# Packing a Minibinder Against a Histidine Kinase

The target is a histidine kinase from Sphingomonadaceae, possibly a single domain of it.

Target sequence: MYRLISERMAWWPVLFDGVTEEGEVVTNKIELRFRILGEDDYVAWAQELAAPSVAEDGSEKAVSTDAAVARLMRVVSDWRGVGAENGEPLPFNAANFGALLQAPNVAPAVGRAYLACRRAAPEIREGN

Starting binder, a minibinder of 83 residues: QNLKAFLERLLESAAHGPSPNAFIIFILIDVIMKEIERMERREEEGEDEGDDDEDKFIDKLFRRLLRLAAADEEEDEDREEDQ

Structure prediction before any mutation:
Amino acid sequence: MYRLISERMAWWPVLFDGVTEEGEVVTNKIELRFRILGEDDYVAWAQELAAPSVAEDGSEKAVSTDAAVARLMRVVSDWRGVGAENGEPLPFNAANFGALLQAPNVAPAVGRAYLACRRAAPEIREGN
Amino acid sequence: QNLKAFLERLLESAAHGPSPNAFIIFILIDVIMKEIERMERREEEGEDEGDDDEDKFIDKLFRRLLRLAAADEEEDEDREEDQ
């Protein structure tokens, strides 16, 4: 079975440890909707991710948090399993995604998850 | 080269970072490692053409990676030593 797809999207699990109010370590699971970039676009995106911000004196400096979040949203378009304190689902947007990435252990877990998703992509594209 | 070993250590260090930079660091390391492996395969096959462009690309990404890794620190030791 072959499907011609102009853009590849996949829901992928992201696992990270957290701590409960009782001090117990638990594994949290959410899902992110990843966009699987073709190799040329992936390399170009990697260069863009690392593009410096210009400081007041004209020197290059690290990417601001807001800019980093915006650049990462090129490949993260949605989420599931993220809720507000009251239990209602939080909408996916730059502010909420940025807040999620500030939580302990999340950013590395998202990075690992995206790389794993890309690694699986050729098998998924072939279908059964 | 010792570059691969350094990147692996940096990857392990980034795994403990709490900021969006860790995500970016993972991506940059993946791309740099893939480009190094492509260059090594070309050398084994006797292809020399284009290696200067690949070296410049890798150097550019590597410098950007080092800048990101340093951004999580509150102090810039390199600037103090220069002055």
């Amino acid at each position: 079975m072959y499907r011609l797809i102009s853009e590849r999207m996949a829901w992928w699990p992201v696992l990270f440890d957290g701590v409960t109010e009782e001090g117990e370590v638990v594994t949290n699971k959410i899902e992110l909707r990843f966009r699987i970039l073709g190799e040329d676009d992936y390399v170009a995106w990697a260069q863009e991710l690392a593009a410096p911000s210009v400081a007041e004196d004209g020197s290059e400096k690290a990417v601001s948090t807001d800019a980093a979040v915006a650049r990462l949203m090129r490949v993260v378009s949605d989420w599931r399993g993220v809720g507000a304190e009251n239990g209602e689902p939080l909408p996916f947007n730059a502010a909420n995604f940025g807040a999620l990435l500030q939580a302990p252990n999340v950013a590395p877990a998202v990075g690992r998850a995206y790389l794993a998703c890309r690694r699986a992509a050729p098998e998924i594209r072939e279908g059964n | 080269q010792n570059l691969k070993a350094f990147l692996e250590r940096l990857l392990e260090s980034a795994a403990h970072g709490p900021s969006p930079n860790a995500f970016i660091i993972f991506i940059l390391i993946d791309v740099i490692m893939k480009e190094i492996e492509r260059m090594e395969r070309r050398e084994e096959e006797g292809e020399d053409e284009g290696d200067d462009d690949e070296d410049k690309f890798i150097d550019k990404l590597f410098r950007r990676l080092l800048r990101l890794a340093a951004a999580d620190e509150e102090e810039d030791e390199d600037r103090e030593e220069d002055q």

The complexes described here are computer models, and each verdict on binding is read from those models, not from a measurement.

## The middle of helix 2

The first mutant carries F23L, I24N, I27L and K34L, all on binder helix 2. In the starting design, Phe23 packs against the target's Leu72, Val110, Gly111 and Tyr114, and Ile24 against Leu49. Ile27 reaches Tyr42, Trp45, Ala46, Leu49, Tyr114 and Leu115, while Lys34 sits near Arg118, a like charge. If these substitutions are made, binding to the target is likely to be poorer, so the starting design remains the running best. The model settles on no reliable placement for the mutant, so its new contacts cannot be read. One plausible cause is the polar Asn24 facing the target's greasy Leu49.

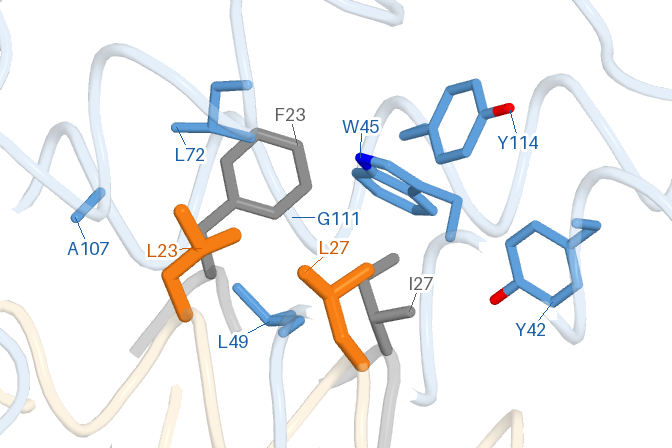
Close-up of F23L and I27L, with the old side chains in gray, the new ones in orange and the target's Tyr42, Trp45, Leu49, Leu72, Ala107, Gly111 and Tyr114 in blue. Only one of the repeated predictions is pictured each time, with dashes for its possible hydrogen bonds; some don't hold up in repeat predictions, and the text doesn't count them.

The next mutant pairs F26Y on helix 2 with F57V on helix 3. Phe26 lies on the target's Pro108, Gly111, Arg112 and Leu115; Phe57 packs on Val43 and Gln47. In the event of both substitutions, affinity for the target will probably stay put, and neither is carried forward. Tyr26 keeps its predecessor's packing and adds a hydrogen bond to Arg112, whereas the smaller Val57 only grazes Gln47. A gain at one site may be offsetting a loss at the other.

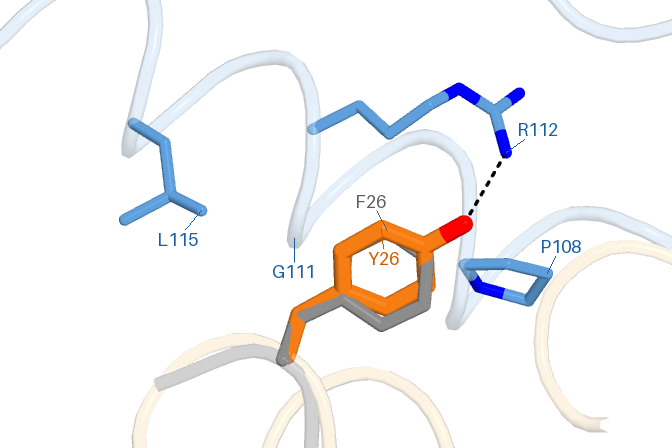
Close-up of F26Y beside the target's Pro108, Gly111, Arg112 and Leu115.

A third mutant combines A14F on helix 1 with F23A, L28A and V31G on helix 2. Ala14 has only slight contact with the target's Pro108. Phe23 fills the site around Leu72 and Tyr114, Leu28 packs on Ala46 and Ala50, and Val31 on Tyr42, Val43 and Ala46. With these substitutions, the overall complex seems more loosely bound in the prediction, and the running best is unchanged. No dependable pose emerges. Three of the changes strip away nonpolar side chain, which probably costs more than Phe14 could return.

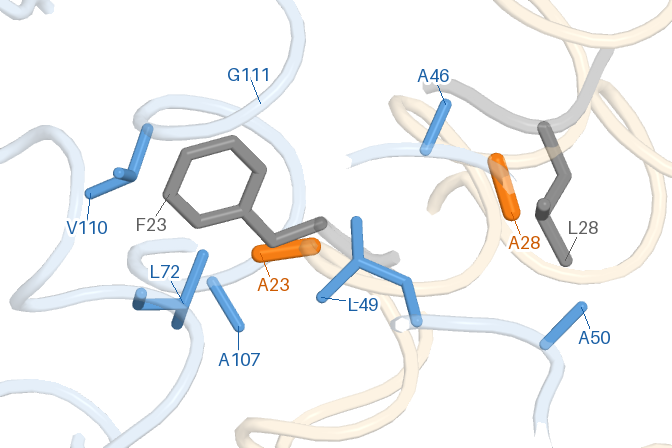
Close-up of F23A and L28A, near the target's Ala46, Leu49, Ala50, Leu72, Ala107, Val110 and Gly111.

F26R and I27F come next, neighbours on helix 2. Phe26 still packs on the target's Pro108, Gly111, Arg112 and Leu115, and Ile27 still spans Tyr42 to Leu115. Of the two, the running best and the F26R/I27F variant, the better predicted binder of the target is the running best. The mutant's interface is not modelled with confidence. Arg26 would bring a positive charge towards the target's Arg112, a likely source of repulsion, though the pair of changes cannot be separated.

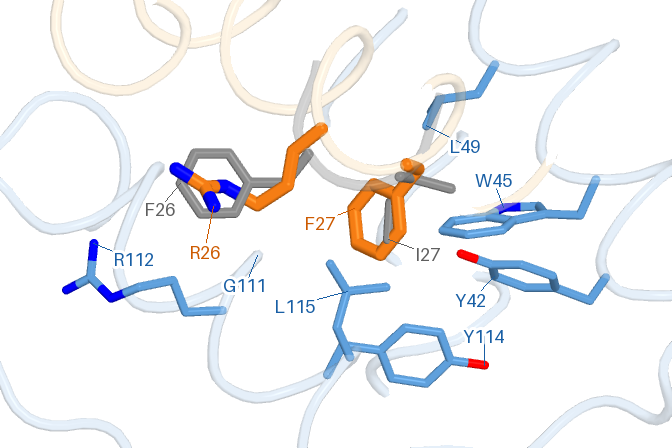
Close-up of F26R and I27F, with the target's Tyr42, Trp45, Leu49, Gly111, Arg112, Tyr114 and Leu115.

## The start of helix 2 and its neighbours

This mutant changes four places: P18S in the loop before helix 2, N21F and I27V on helix 2, and L61M on helix 3. Pro18 lightly meets the target's Gln102, Asn21 has no steady contact, Ile27 packs as before, and Leu61 lies on Gln47. Together, P18S, N21F, I27V and L61M are predicted to improve binding, and all four pass into the new running best. Phe21 now packs on Ser64, Thr65 and Ala68, and Met61 reaches Ala46 as well as Gln47. Val27 gives up Tyr114 and Leu115, while the unchanged Pro20 gains Thr65 and Val69. The new aromatic surface at position 21 is a likely contributor, but the set was not taken apart.

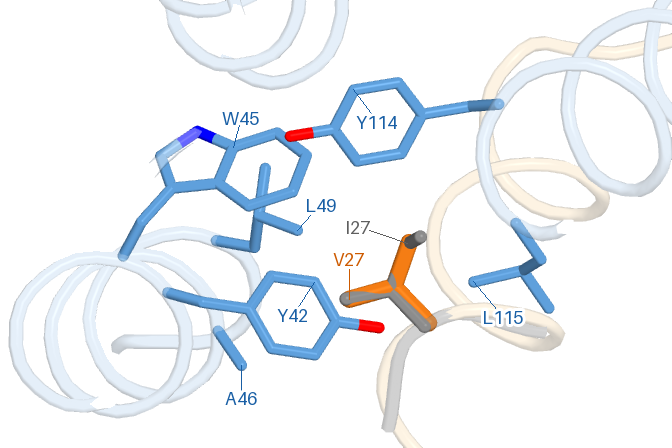
Close-up of I27V among the target's Tyr42, Trp45, Ala46, Leu49, Tyr114 and Leu115.

F26L and L28Y are then tried on helix 2. Phe26 now packs on the target's Pro108, Gly111 and Arg112, and Leu28 on Ala46 and Ala50. If both substitutions are made, binding to the target is likely to be comparable, and the running best stays as it was. Leu26 loses Arg112. Tyr28 keeps its packing, and its side chain hydrogen-bonds to the backbone of Ala46 and Gln47, while the binder's Val31 lets go of Ala46. The new polar contacts may simply balance the lost packing.

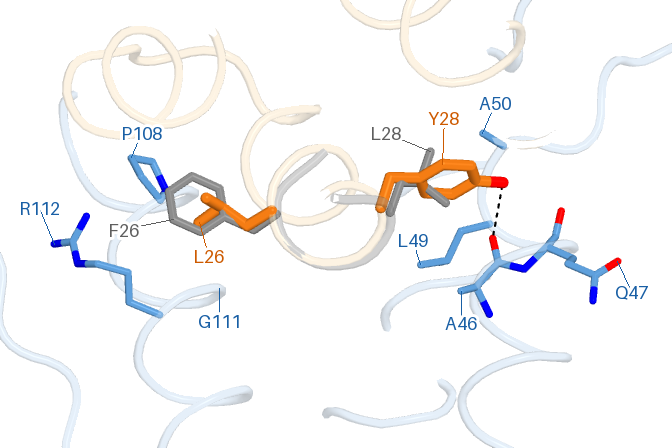
Close-up of F26L and L28Y, with the target's Ala46, Gln47, Leu49, Ala50, Pro108, Gly111 and Arg112.

## Where helices 2 and 3 meet Ala46 and Gln47

The following mutant joins L28F on helix 2 to M61A on helix 3. Leu28 packs on the target's Ala46 and Ala50, Met61 on Ala46 and Gln47. In the event of L28F and M61A, predicted affinity for the target will probably decrease, and neither is kept. The model offers no trustworthy pose. Phe28 is bulkier and Ala61 much smaller than what they replace, so the fit against this patch is plausibly disturbed.

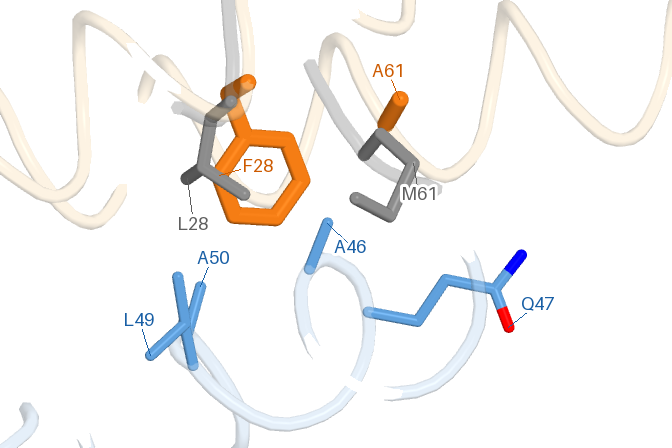
Close-up of L28F and M61A at the target's Ala46, Gln47, Leu49 and Ala50.

P20S and F23L on helix 2 are now combined with M61F and R64G on helix 3. Pro20 packs on the target's Thr65, Ala68, Val69 and Leu101; Phe23 and Met61 hold their usual sites. Arg64 packs on Ala50 and Ala51, and its side chain hydrogen-bonds to the backbone of Gln47. With these substitutions, the overall complex seems much more loosely bound, by prediction, and the running best stands. Contacts cannot be assigned confidently. Gly64 has no side chain to replace the arginine's hydrogen bond, one probable loss among several.

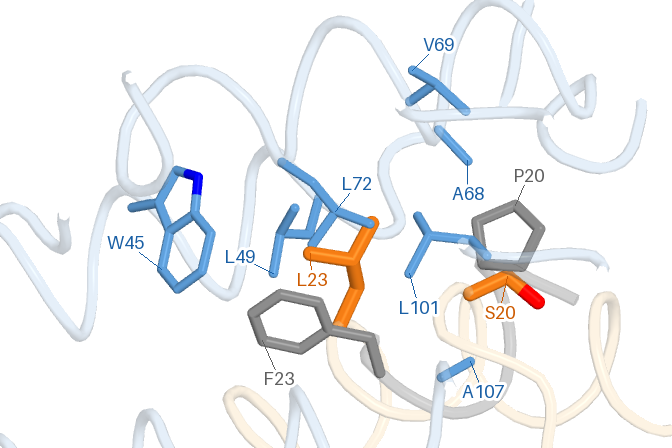
Close-up of P20S and F23L, the variant laid onto the earlier design's pose, with the target's Trp45, Leu49, Ala68, Val69, Leu72, Leu101 and Ala107.

## Phe23 and the positions around it

A14M on helix 1, F21M and F23H on helix 2, and R67M on helix 3 make up the next mutant. Ala14 grazes the target's Pro108, Phe21 packs on Ser64, Thr65 and Ala68, and Phe23 on Leu72, Val110, Gly111 and Tyr114. Arg67 lightly meets Pro52, Glu60 and Ala62. Of the two, the running best and this variant, the better binder is predicted to be the running best. The modelled interface is too uncertain to list new contacts. Histidine is more polar than phenylalanine, which probably suits the site at position 23 less well.

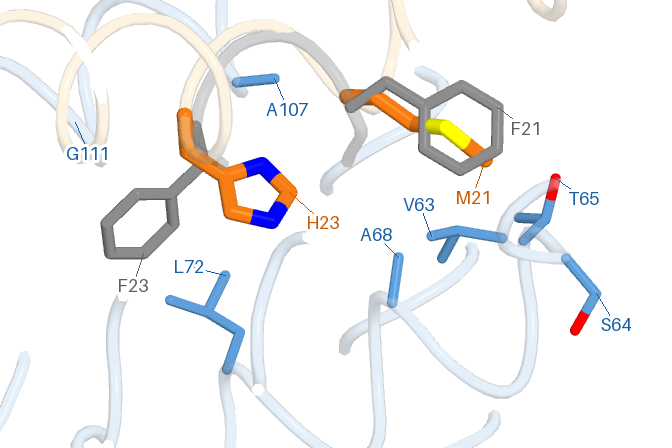
Close-up of F21M and F23H, near the target's Val63, Ser64, Thr65, Ala68, Leu72, Ala107 and Gly111.

Another mutant brings A15F on helix 1, F23A and I24L on helix 2, and R67A on helix 3. Ala15 touches the target's Pro108 only slightly, Phe23 fills its usual site, Ile24 packs on Leu49, Ala68 and Leu72, and Arg67 has its light contacts. A15F, F23A, I24L and R67A together are predicted to weaken binding, so none is retained. Phe15 gains Arg112, and Leu24 keeps everything Ile24 had. Ala23, however, holds only Leu72 and Ala107, and Ala67 touches nothing steadily. The binder's Ala22 also loses Ala107, and its Val27 loses Ala46. The shrunken side chain at position 23 is a likely part of the cost.

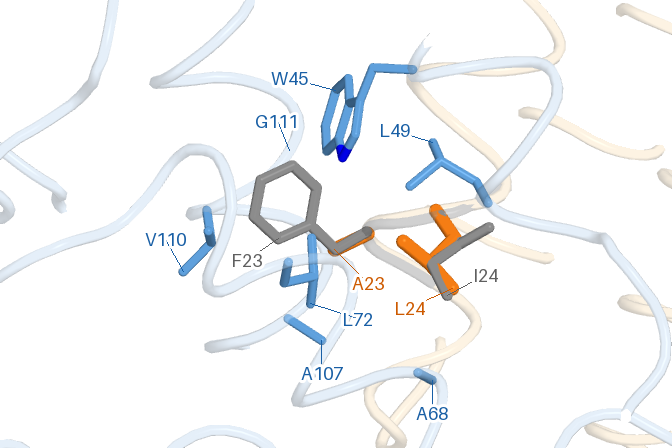
Close-up of F23A and I24L, with the target's Trp45, Leu49, Ala68, Leu72, Ala107, Val110 and Gly111.

The next set is A15I on helix 1, S18L in the loop, F23Y on helix 2 and R64T on helix 3. Ala15 and Ser18 make only light contact, with the target's Pro108 and with Leu101, Gln102 and Ala103 respectively. Phe23 and Arg64 are both well engaged, as before. If these substitutions are made, binding to the target is likely to be far poorer, and the running best holds. No firm pose is predicted. Tyr23 would add a polar hydroxyl in largely nonpolar surroundings, a possible but unisolated cause.

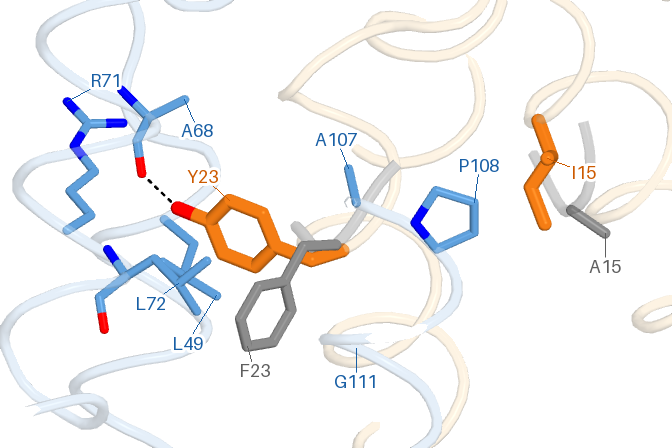
Close-up of A15I and F23Y, with the target's Leu49, Ala68, Arg71, Leu72, Ala107, Pro108 and Gly111.

A14L on helix 1, G17A in the loop, and I24L and L28G on helix 2 follow. Ala14 grazes the target's Pro108, and Gly17 grazes Asn105 and Pro108. Ile24 packs on Leu49, Ala68 and Leu72, Leu28 on Ala46 and Ala50. In the event of these substitutions, predicted affinity for the target will probably decrease, leaving the running best in place. The mutant's contacts remain unresolved. Gly28 removes a whole nonpolar side chain, which likely hurts.

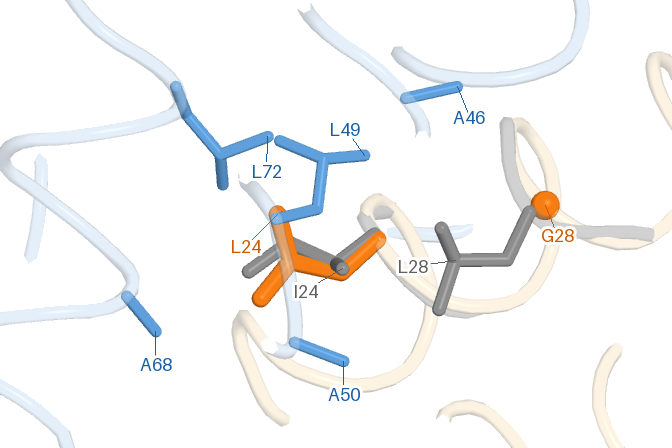
Close-up of I24L and L28G, with the target's Ala46, Leu49, Ala50, Ala68 and Leu72.

## The edge formed by Pro108 and Arg112

Here F6K on helix 1 and G17S in the loop accompany A22G and F26Y on helix 2. Phe6 has no steady contact with the target, Gly17 grazes Asn105 and Pro108, Ala22 packs on Ala107 and Pro108, and Phe26 on Pro108, Gly111 and Arg112. With these substitutions, the overall complex seems much more tightly bound in the prediction, and all four enter the new running best. Lys6 still touches nothing, Ser17 packs on Pro108, and Gly22 keeps only a faint contact. Tyr26 retains its packing and hydrogen-bonds to Arg112. Elsewhere, the binder's Phe23 gains Val76 and Ala107, Arg67 gains Lys61, and Pro20 loses Ala68. The added hydrogen bond probably helps, but the size of the gain belongs to the whole set.

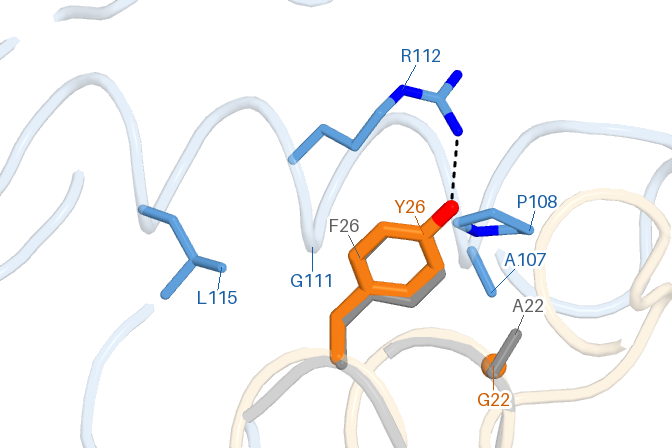
Close-up of A22G and F26Y at the target's Ala107, Pro108, Gly111, Arg112 and Leu115.

## Helix 2 against Tyr42 and Leu49

V27L and D30F both fall on helix 2. Val27 packs on the target's Tyr42, Trp45 and Leu49; Asp30 hydrogen-bonds to Tyr42 and packs on Leu115. Of the two, the running best and the V27L/D30F variant, the better binder is, by a wide margin in the prediction, the running best. The variant has no reliable modelled pose. Phenylalanine's side chain cannot hydrogen-bond to Tyr42 as aspartate does, a probable part of the loss.

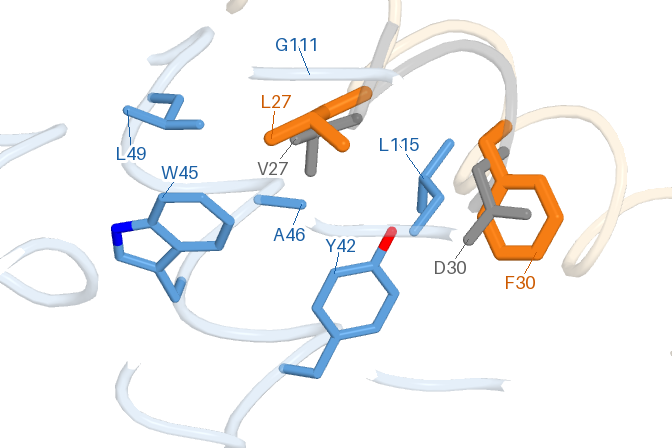
Close-up of V27L and D30F, with the target's Tyr42, Trp45, Ala46, Leu49, Gly111 and Leu115.

A14I and A15E on helix 1 are next joined with I24M and L28D on helix 2. Ala14 and Ala15 graze the target's Pro108, Ala15 also Arg112; Ile24 and Leu28 pack as before. A14I, A15E, I24M and L28D together are predicted to weaken binding, and none is carried forward. Ile14 does no more than Ala14, Glu15 lightly meets Asn105 and Pro108, and Met24 keeps its predecessor's contacts. Asp28 merely brushes Ala46, Leu49 and Ala50. The binder's His16 gains a hydrogen bond to Asn105 and Val31 gains Val43, but Met61 loses Ala46. A charged aspartate among nonpolar neighbours is the likeliest fault.

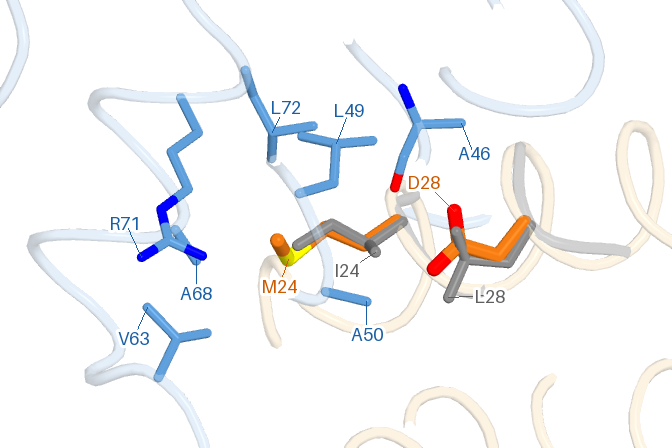
Close-up of I24M and L28D, with the target's Ala46, Leu49, Ala50, Val63, Ala68, Arg71 and Leu72.

## Helix 3 against Glu60 and Lys61

The next mutant has A15S on helix 1 and R67V on helix 3. Ala15 grazes the target's Pro108 and Arg112, while Arg67 forms a salt bridge with Glu60 and packs on Lys61 and Ala62. If both substitutions are made, binding to the target is likely to be better, and both join the new running best. Ser15 keeps the same light contacts, and Val67 still packs on Lys61 and Ala62. The binder's Arg64 now forms a salt bridge with Glu60, Met61 gains Ala50, and Phe21 exchanges Val63 for Ala62. Removing Arg67 may relieve its like charge beside Lys61 without leaving Glu60 unpaired.

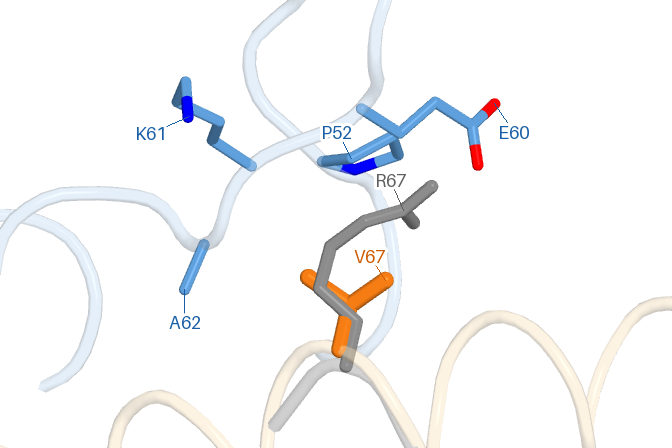
Close-up of R67V beside the target's Pro52, Glu60, Lys61 and Ala62.

## The loop before helix 2

S19A in the loop is paired with R41E on helix 2. Ser19 lightly meets the target's Leu101 and Ala107, and Arg41 has no steady contact. In the event of S19A and R41E, predicted affinity for the target will probably decrease sharply, and the running best is kept. Ala19 retains the same light contacts and Glu41 still has none. The binder's Phe21 and Glu75 lose Thr65, while Pro20 gains Ala68, Tyr26 gains Leu115 and Leu68 gains Ala62. These modest shifts do not explain so large a drop.

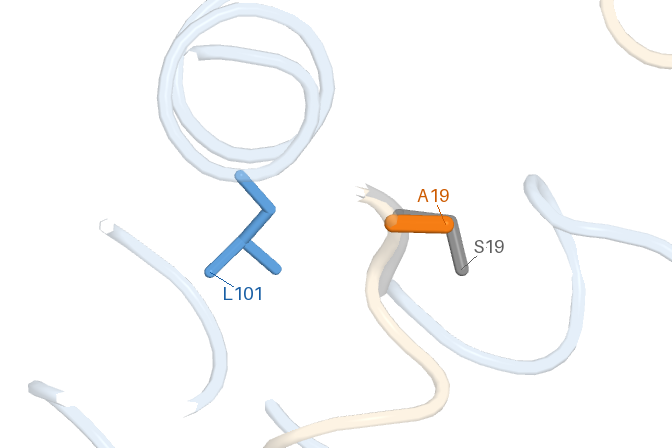
Close-up of S19A near the target's Leu101.

## The complete interface

The best design overall is therefore the one completed by A15S and R67V. Relative to the start it carries F6K, A15S, G17S, P18S, N21F, A22G, F26Y, I27V, L61M and R67V, and it is predicted to bind far better.

Final binder sequence: QNLKAKLERLLESASHSSSPFGFIIYVLIDVIMKEIERMERREEEGEDEGDDDEDKFIDKMFRRLLVLAAADEEEDEDREEDQ

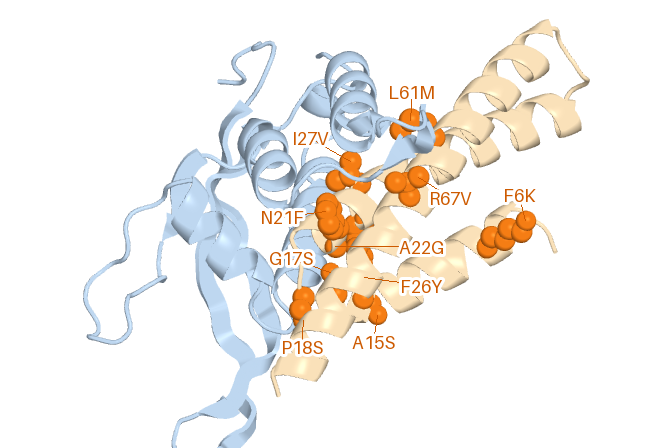
The whole final complex, with the target in pale blue, the binder in pale orange and the side chains that differ from the start as orange spheres.

## What this target wants from a binder

The predictions favor a helix 2 with a nonpolar face. Phe23 anchors it against the target's Leu72, Val76, Val110, Gly111 and Tyr114; leucine, alanine, histidine and tyrosine there all appear in weaker mutants, though always in company. Phe21 and Pro20 extend the packing to Thr65, and Ile24 covers Leu49, Ala68 and Leu72. Position 27 favors valine over the leucine or phenylalanine tried, again without an isolated test. At position 28, leucine suits Ala46 and Ala50; tyrosine looks tolerable, while aspartate is best avoided.

Polar groups pay where they have a partner. Tyr26 can meet Arg112, Asp30 can meet Tyr42, and Arg63 and Arg64 on helix 3 can pair with Glu60. An arginine at position 26, facing Arg112, is a poor prospect. Also on helix 3, Met61 suits Ala46, Gln47 and Ala50, and Val67 suits Lys61 and Ala62.

At the edges, small residues at positions 14 and 15 are the safer choice, since every larger one tried there came in a weaker mutant. Positions 19 and 41 call for caution: changing them together is predicted to be costly, for reasons the contacts do not reveal.